Researcher: The starting design is a 67-residue minibinder against a DUF2800 domain-containing protein from Clostridium.

Target: MKNIKNIINQREELIKSLAILKVKKYLSIIDEKEFTEEVVDIYSNEYYCGVIENLSHISFNEVVRRIEEIKESDVELKVLFNEKVMIQLKGYFTTKVCDVILLTKNSIEVIKIISREEDVINIYESPEMKIIGLGVIDKFLTQTSSEVINLTVIQPNILLVSIFQVGVEALLHQCEYTLI

Starting design: MTDYDRALEIIRRALAEGRPVTQDVFAADPDLDVLPIPLPDGSVRLIIPDLDDERRRAWRRRHGLPQ

Predicted structure:
């Protein structure tokens, strides 16, 4: 019997991968030939279905909107894909993958594309998103003067984009409080 | 319950009722720090700050929300 949770997780990975390829093409990081070659694996995947194209397109549009809005305020935007961050908490090393990071000297935003959850995600109580926020601060704080980190969750399956604007100092203090 | 939990409950209710998630769904909760923005593809963007008091007041003023 197929594991329904595994199917959902595999399809989420396809949605993320296709959305990221579309963003890379939009940014001219890859050209039309490279894009065509790379999407073959996605379209031939046994878990591919028509909804994946729609959800990837919604996710791509939302990422591009954030890119263009940030570029209106800042001249040098760095876009990172599938960036790994690591954090040590209470003796545990953990690595998280950030689908997209938008970084300027004045701002930092982490974007996660999540299609496996049908309810609005409570990012404030999400240990995963807190770990991602701390890991990103640890890795990139010297590259930005921002006092706020944007934690953005795109839920294309419910047509929702949530941008949680969290104080860097407040997030760091939460870690210190827990360790004491 | 935190302001964030209250905002999520309002959003969940609006989605379940098929209502557009606009500022109107927050009319009874004017102190909530939430800014819904409808997008052209029919999705909604929610901006939800977790800011200190000074930055919170500036954010609300910038977006035309009651003080």
């Amino acid at each position: 019997m197929k594991n329904i949770k595994n199917i959902i997780n595999q399809r989420e990975e396809l949605i993320k991968s296709l959305a990221i390829l579309k963003v890379k093409k939009y940014l001219s990081i890859i050209d039309e030939k490279e894009f065509t070659e790379e999407v073959v694996d996605i379209y031939s995947n046994e878990y591919y279905c028509g909804v994946i194209e729609n959800l990837s397109h919604i996710s791509f549009n939302e990422v591009v909107r954030r890119i263009e809005e940030i570029k209106e305020s800042d001249v040098e935007l760095k876009v990172l894909f599938n960036e790994k961050v690591m954090i040590q908490l209470k003796g545990y090393f953990t690595t998280k993958v950030c689908d997209v990071i938008l970084l300027t000297k004045n701002s930092i935003e982490v974007i996660k594309i999540i299609s496996r959850e049908e309810d609005v995600i409570n990012i404030y109580e999400s240990p995963e998103m807190k770990i991602i926020g701390l890991g990103v601060i640890d890795k990139f704080l010297t590259q930005t003067s921002s006092e706020v980190i944007n934690l953005t969750v795109i839920q294309p399956n419910i047509l929702l984009v949530s941008i949680f604007q969290v104080g860097v100092e407040a997030l760091l203090h939460q870690c210190e409080y827990t360790l004491i | 319950m935190t302001d964030y939990d209250r905002a999520l409950e309002i959003i969940r209710r609006a989605l379940a009722e098929g209502r557009p998630v606009t500022q109107d769904v927050f009319a009874a909760d004017p102190d909530l720090d939430v800014l819904p923005i409808p997008l052209p593809d029919g999705s909604v963007r929610l901006i939800i700050p977790d800011l200190d008091d000074e930055r919170r007041r500036a954010w609300r003023r910038r977006h035309g929300l009651p003080q």

How does it sit?

Modeller: Its second strand pairs with a target strand, binder V44, L46, I48 and D50 making backbone hydrogen bonds along target L159, V161, I163 and Q165. Its first helix rests on the target loop carrying V120, N122 and Y124, while binder R45 and R55 form salt bridges with target E69 and E147, respectively. Every structure and binding effect we discuss is computed, not measured.

Researcher: Binder loop residue L51 grazes target V148 and Q165. If the design acquires L51->V, which way would binding move?

Modeller: Downward, by prediction, so the start remains our working design. The mutant has no reliable placement on the target. Valine's branching near the backbone may suit the loop poorly, but such light contacts don't explain the loss.

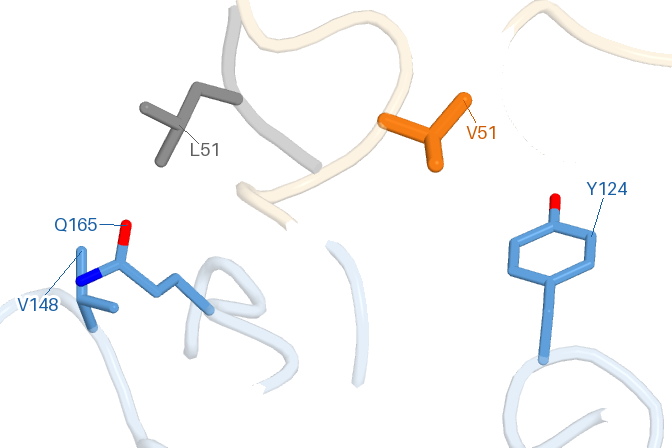
L51->V laid onto the earlier pose, with the old side chain gray, the new one orange, and target Y124, V148 and Q165 blue. Only one of the repeated predictions is pictured each time, with dashes for its possible hydrogen bonds; some don't hold up in repeat predictions, and the text doesn't count them.

Researcher: Binder P40, in a loop, brushes target R65, and I47, in the pairing strand, rests against target Q165. What is your verdict on P40->E/I47->A?

Modeller: Strongly unfavourable; predicted binding falls a long way, and neither change stays. No dependable complex emerges. Losing proline may loosen the loop, and alanine offers less packing and strand preference than isoleucine, but either could be responsible.

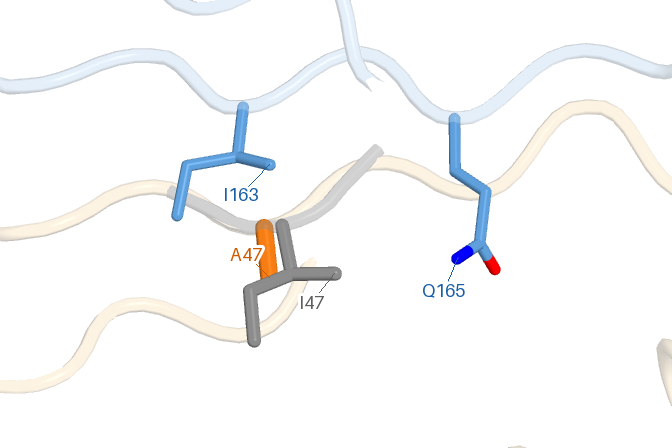
I47->A beside target I163 and Q165.

Researcher: R55->Q replaces the arginine in the binder's second helix that pairs with target E147. Is it affinity-enhancing, affinity-reducing or neutral?

Modeller: Affinity-enhancing, as modelled, and it joins the working design. Glutamine only skims target E147, V148 and G167, but binder D50 gains a backbone hydrogen bond with G167. Giving up the salt bridge may let the strand pairing extend.

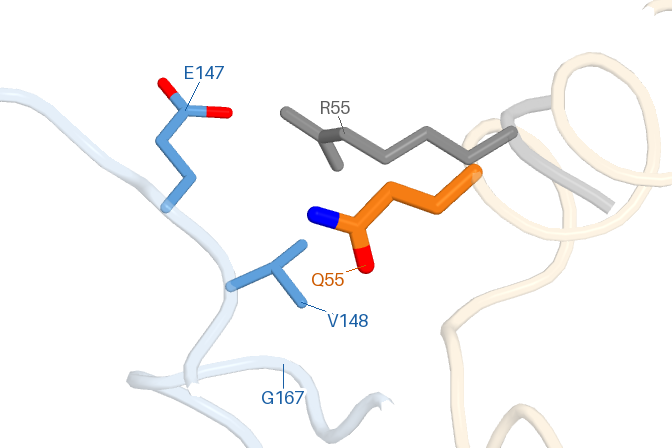
R55->Q with target E147, V148 and G167.

Researcher: Binder I48 lies against target F164 and bonds through its backbone to target I163 and Q165. With I48->L, where would binding go?

Modeller: Sharply downward, the prediction says, so isoleucine stays. The mutant's position is uncertain. Since the two side chains are the same size, shape probably matters: isoleucine branches at the beta carbon, which favours a strand.

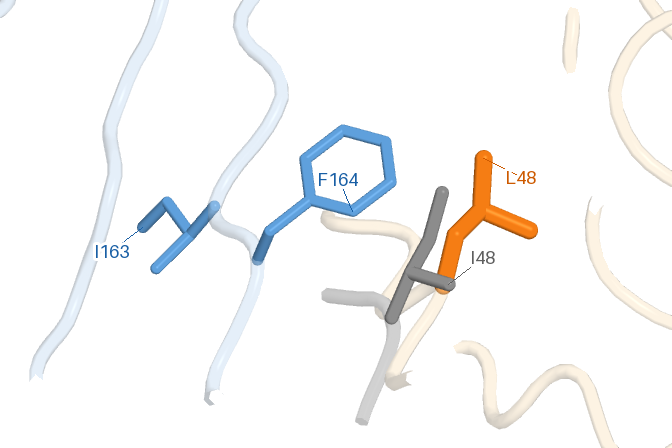
I48->L laid onto the earlier pose, near target I163 and F164.

Researcher: Binder D50 now pairs with target Q165 and G167 and touches V166, while binder L51 leans on target V148 and V166. How do you judge D50->P/L51->F?

Modeller: Very unfavourable for computed binding, and both are dropped. No clear bound arrangement appears. Proline lacks the amide hydrogen used in strand pairing, making it a plausible culprit, though the bulkier phenylalanine could contribute.

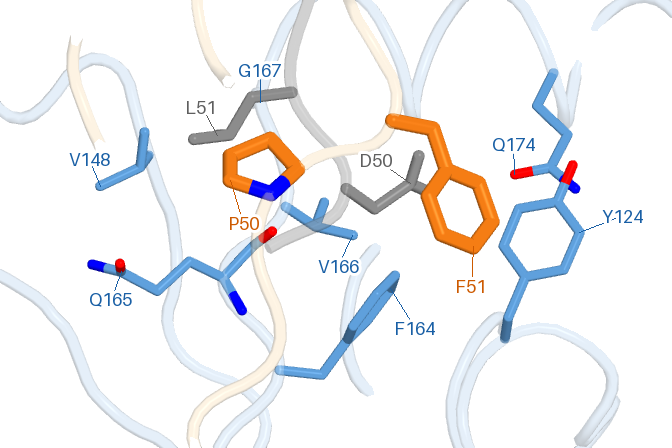
D50->P/L51->F among target Y124, V148, F164, Q165, V166, G167 and Q174.

Researcher: D41->E/D50->F changes that same strand aspartate, plus a binder loop aspartate that now forms a salt bridge with target R65. How would you classify it?

Modeller: As predicted to enhance affinity; both changes carry forward. Binder E41 keeps the salt bridge, and F50 keeps the backbone pairing while nestling against target Y124, V166, L171 and Q174. Binder S43 trades contact with target L159 for a hydrogen bond to target E62. The ring probably covers a largely nonpolar patch better than a carboxylate can, although this mutant doesn't separate the two changes.

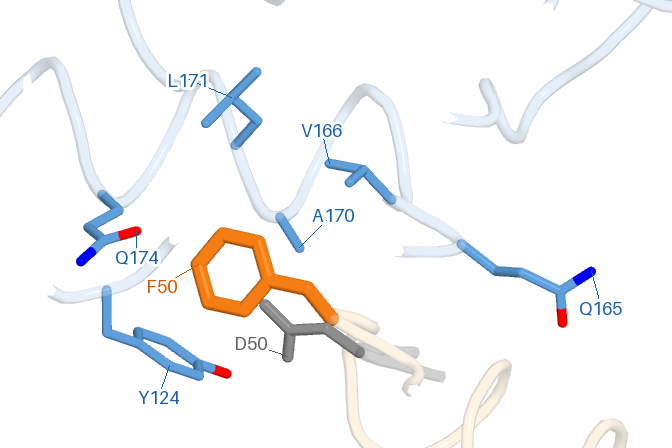
D50->F amid target Y124, Q165, V166, A170, L171 and Q174.

Researcher: Y4, in the binder's first helix, touches and hydrogen-bonds to target Y124. Binder strand residue R45 meets target E69 and I163, close to the positive R65 and R66. Which direction would Y4->F/R45->S take binding?

Modeller: Steeply downward, as computed, so the working design stands. The mutant cannot be placed with any certainty. Losing the hydroxyl, the salt bridge and arginine's packing may together outweigh any relief from charge repulsion.

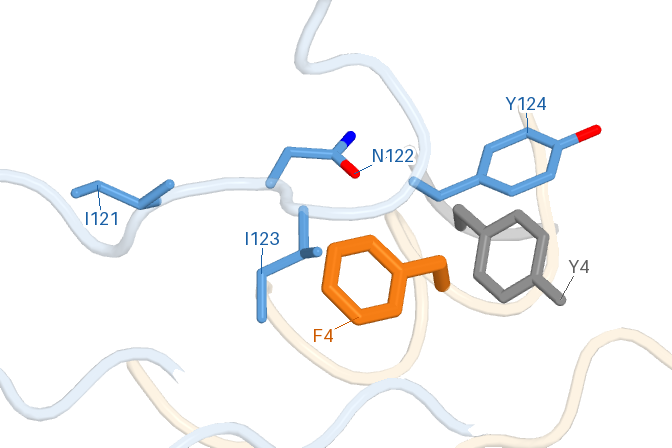
Y4->F by target I121, N122, I123 and Y124.

Researcher: Y4->L/L51->V replaces that tyrosine on target Y124 and the loop leucine, now lightly touching target V148, Q165, V166, G167 and A170. Your verdict?

Modeller: Unfavourable, with a large predicted loss, and the pair is discarded. Binder L4 contacts target Y124 and F164, while V51 just reaches Y124. Binder S43 regains target L159, but F50 loses target L171. Because L51->V also hurt alone, I suspect it disturbs the neighbouring ring's fit.

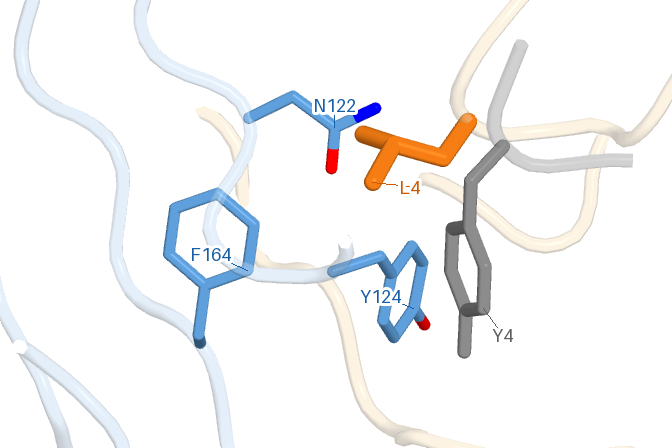
Y4->L near target N122, Y124 and F164.

Researcher: Y4->F/F50->S removes the binder's hydroxyl by target Y124 and its ring against target Y124, V166, L171 and Q174. Which class is that?

Modeller: Strongly affinity-reducing in the prediction, so neither is kept. Binder F4 sits against target N122, Y124 and F164. Binder S50 preserves the strand pairing and meets Y124, including through a backbone hydrogen bond, but loses V166, L171 and Q174. That suggests backbone bonds cannot substitute for the ring's packing, though the helix change may also cost something.

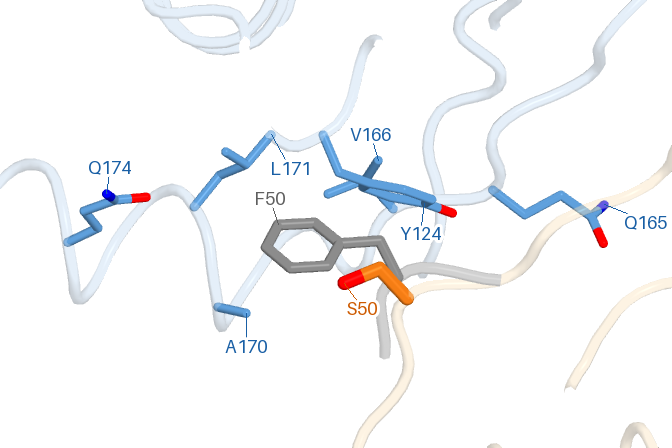
F50->S with target Y124, Q165, V166, A170, L171 and Q174.

Researcher: The binder's first residue, M1, lies on target Y124, and its I47 on target Q165. Where would M1->I/I47->N send binding?

Modeller: Far lower, by prediction, and both are left behind. There is no trustworthy pose to inspect. Asparagine, like alanine earlier, favours strands less than isoleucine, but neither replacement appears alone.

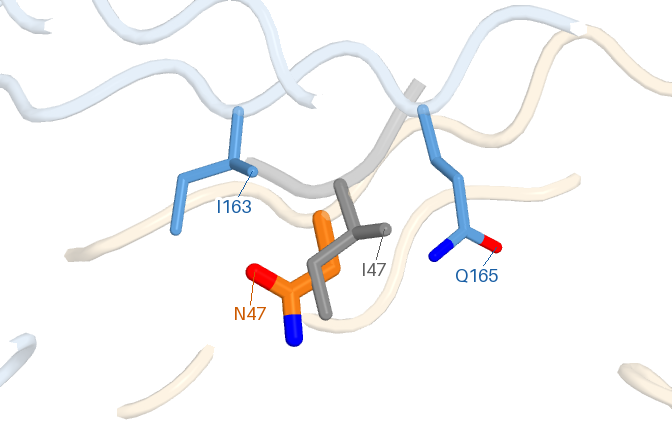
I47->N next to target I163 and Q165.

Researcher: F50->D/Q55->R restores two original binder residues, replacing the ring on the target's V166 and L171 patch and the glutamine skimming target E147, V148 and G167. What verdict does it get?

Modeller: Heavily unfavourable for modelled binding, so F50 and Q55 remain. It finds no convincing bound position. This mutant is simply the start plus D41->E, which suggests that glutamate alone cannot supply the gains so far.

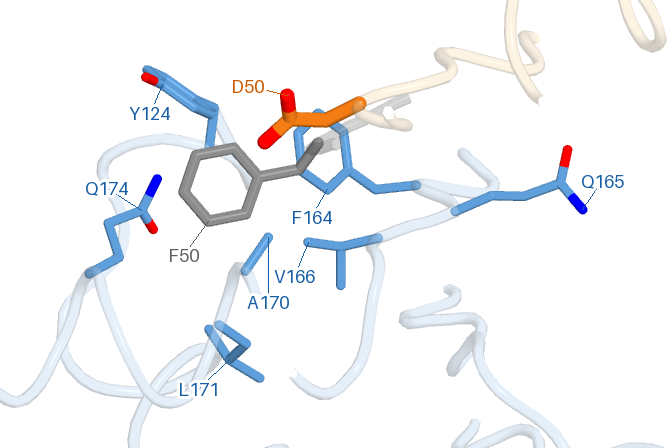
F50->D among target Y124, F164, Q165, V166, A170, L171 and Q174.

Researcher: I48->N/D52->Y alters the binder strand residue against target F164 and a loop residue grazing target A170. Enhancing, reducing or neutral?

Modeller: Greatly reducing for predicted affinity; the working design is unchanged. How the mutant would sit is unresolved. A polar side chain probably suits F164 poorly, and even leucine is disfavoured there, but the tyrosine's share is unknown.

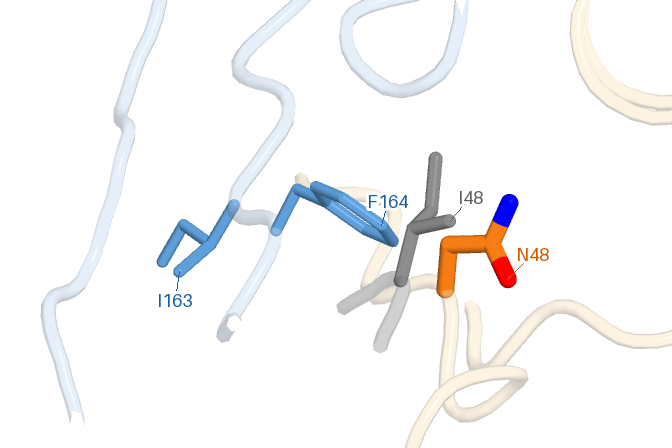
I48->N beside target I163 and F164.

Researcher: Binder loop residue E41 has its salt bridge with target R65. Given E41->I, which way would binding move?

Modeller: Markedly downward, as computed, so glutamate stays. No well-defined complex results. Aspartate and glutamate can both pair with that arginine and isoleucine cannot, so the negative charge likely matters.

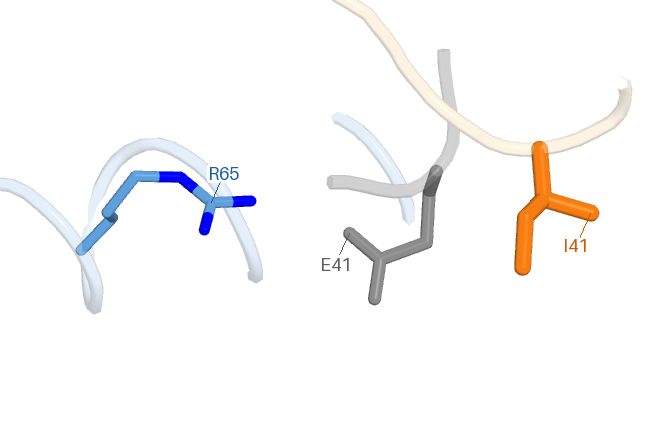
E41->I laid onto the earlier pose, near target R65.

Researcher: R12, in the binder's first helix, now forms a salt bridge with target D119, and F50 covers target Y124, V166, L171 and Q174. How do you judge R12->F/F50->L?

Modeller: Unfavourable; expected binding declines, and neither is adopted. Binder F12 touches target I158, with the salt bridge gone. Binder L50 keeps the strand pairing and contacts target Y124, F164 and V166, but misses L171 and Q174. The loss is milder than in the mutants placing serine or aspartate there, so leucine may partly replace the ring, though the accompanying changes differ.

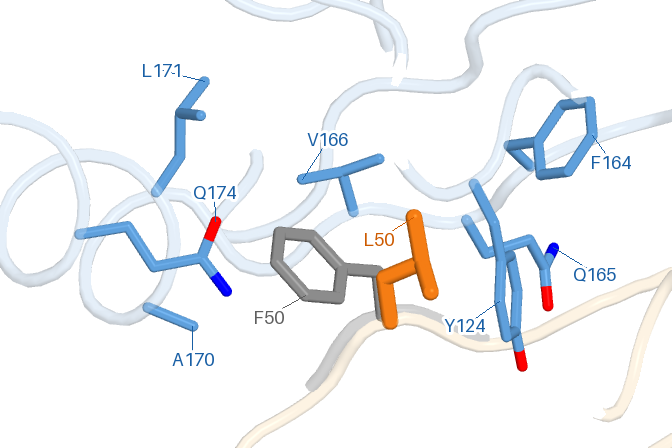
F50->L amid target Y124, F164, Q165, V166, A170, L171 and Q174.

Researcher: Binder Y4 still bonds to target Y124, while strand residue V44 pairs with target L159 and V161 and touches L160. How would you classify Y4->L/V44->I?

Modeller: Strongly affinity-enhancing, by prediction, and it becomes the working design. Binder L4 settles against target N122 and F164, and I44 keeps the backbone pairing without the L160 contact. Binder T2 gains a hydrogen bond to target N122, and I48 reaches target S162, while binder L8, R12 and L39 lose target N122, D119 and R65, respectively. The helix and strand may seat better together. Still, Y4->L fares badly alongside L51->V, and V44->I never appears alone, so neither earns sole credit.

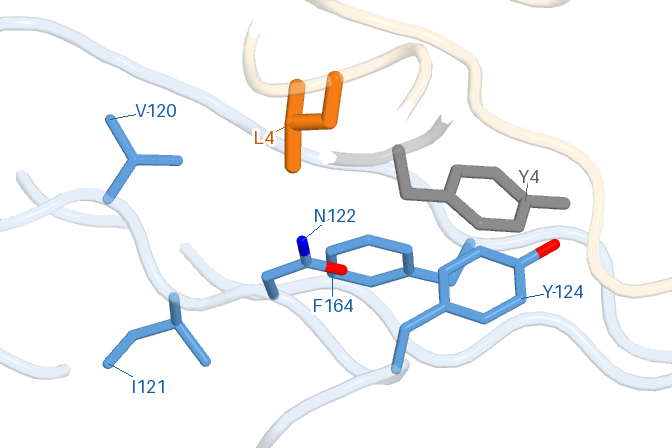
Y4->L with target V120, I121, N122, Y124 and F164.

Researcher: Which design is best overall?

Modeller: The one carrying Y4->L/D41->E/V44->I/D50->F/R55->Q. It is predicted to bind far better than the start, with a well-defined interface.

Final design: MTDLDRALEIIRRALAEGRPVTQDVFAADPDLDVLPIPLPEGSIRLIIPFLDDEQRRAWRRRHGLPQ

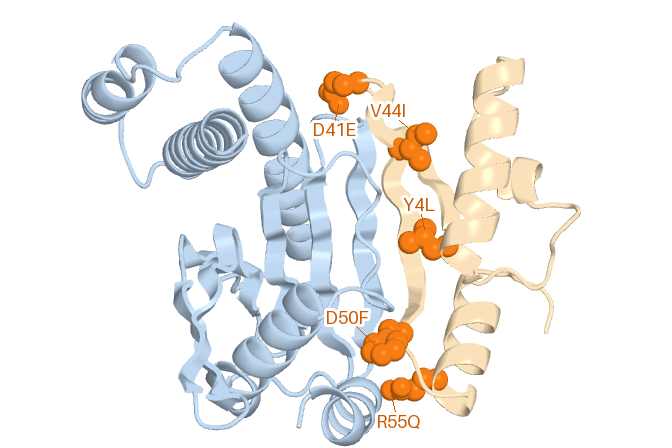
The whole final complex, with the target pale blue, the binder pale orange, and side chains that differ from the start as orange spheres.

Researcher: What does this target want from a binder?

Modeller: The predictions favour a binder strand whose positions 44, 46, 48 and 50 pair along target L159 to G167. Isoleucine suits binder position 48, against target F164, and, on less direct evidence, 44 and 47. At binder position 50 they favour phenylalanine, which reaches across target Y124, V166, L171 and Q174.

Around that strand, they favour an acidic binder residue at 41 facing target R65, glutamine over arginine at 55, and leucine over valine at 51. Leucine at 4 does well together with I44, and the best design keeps R45 paired with target E69. They argue against leucine at binder position 48 or isoleucine at 41, and, judging from combined changes, against proline or small or polar side chains at 50, and alanine or asparagine in place of the strand's isoleucines.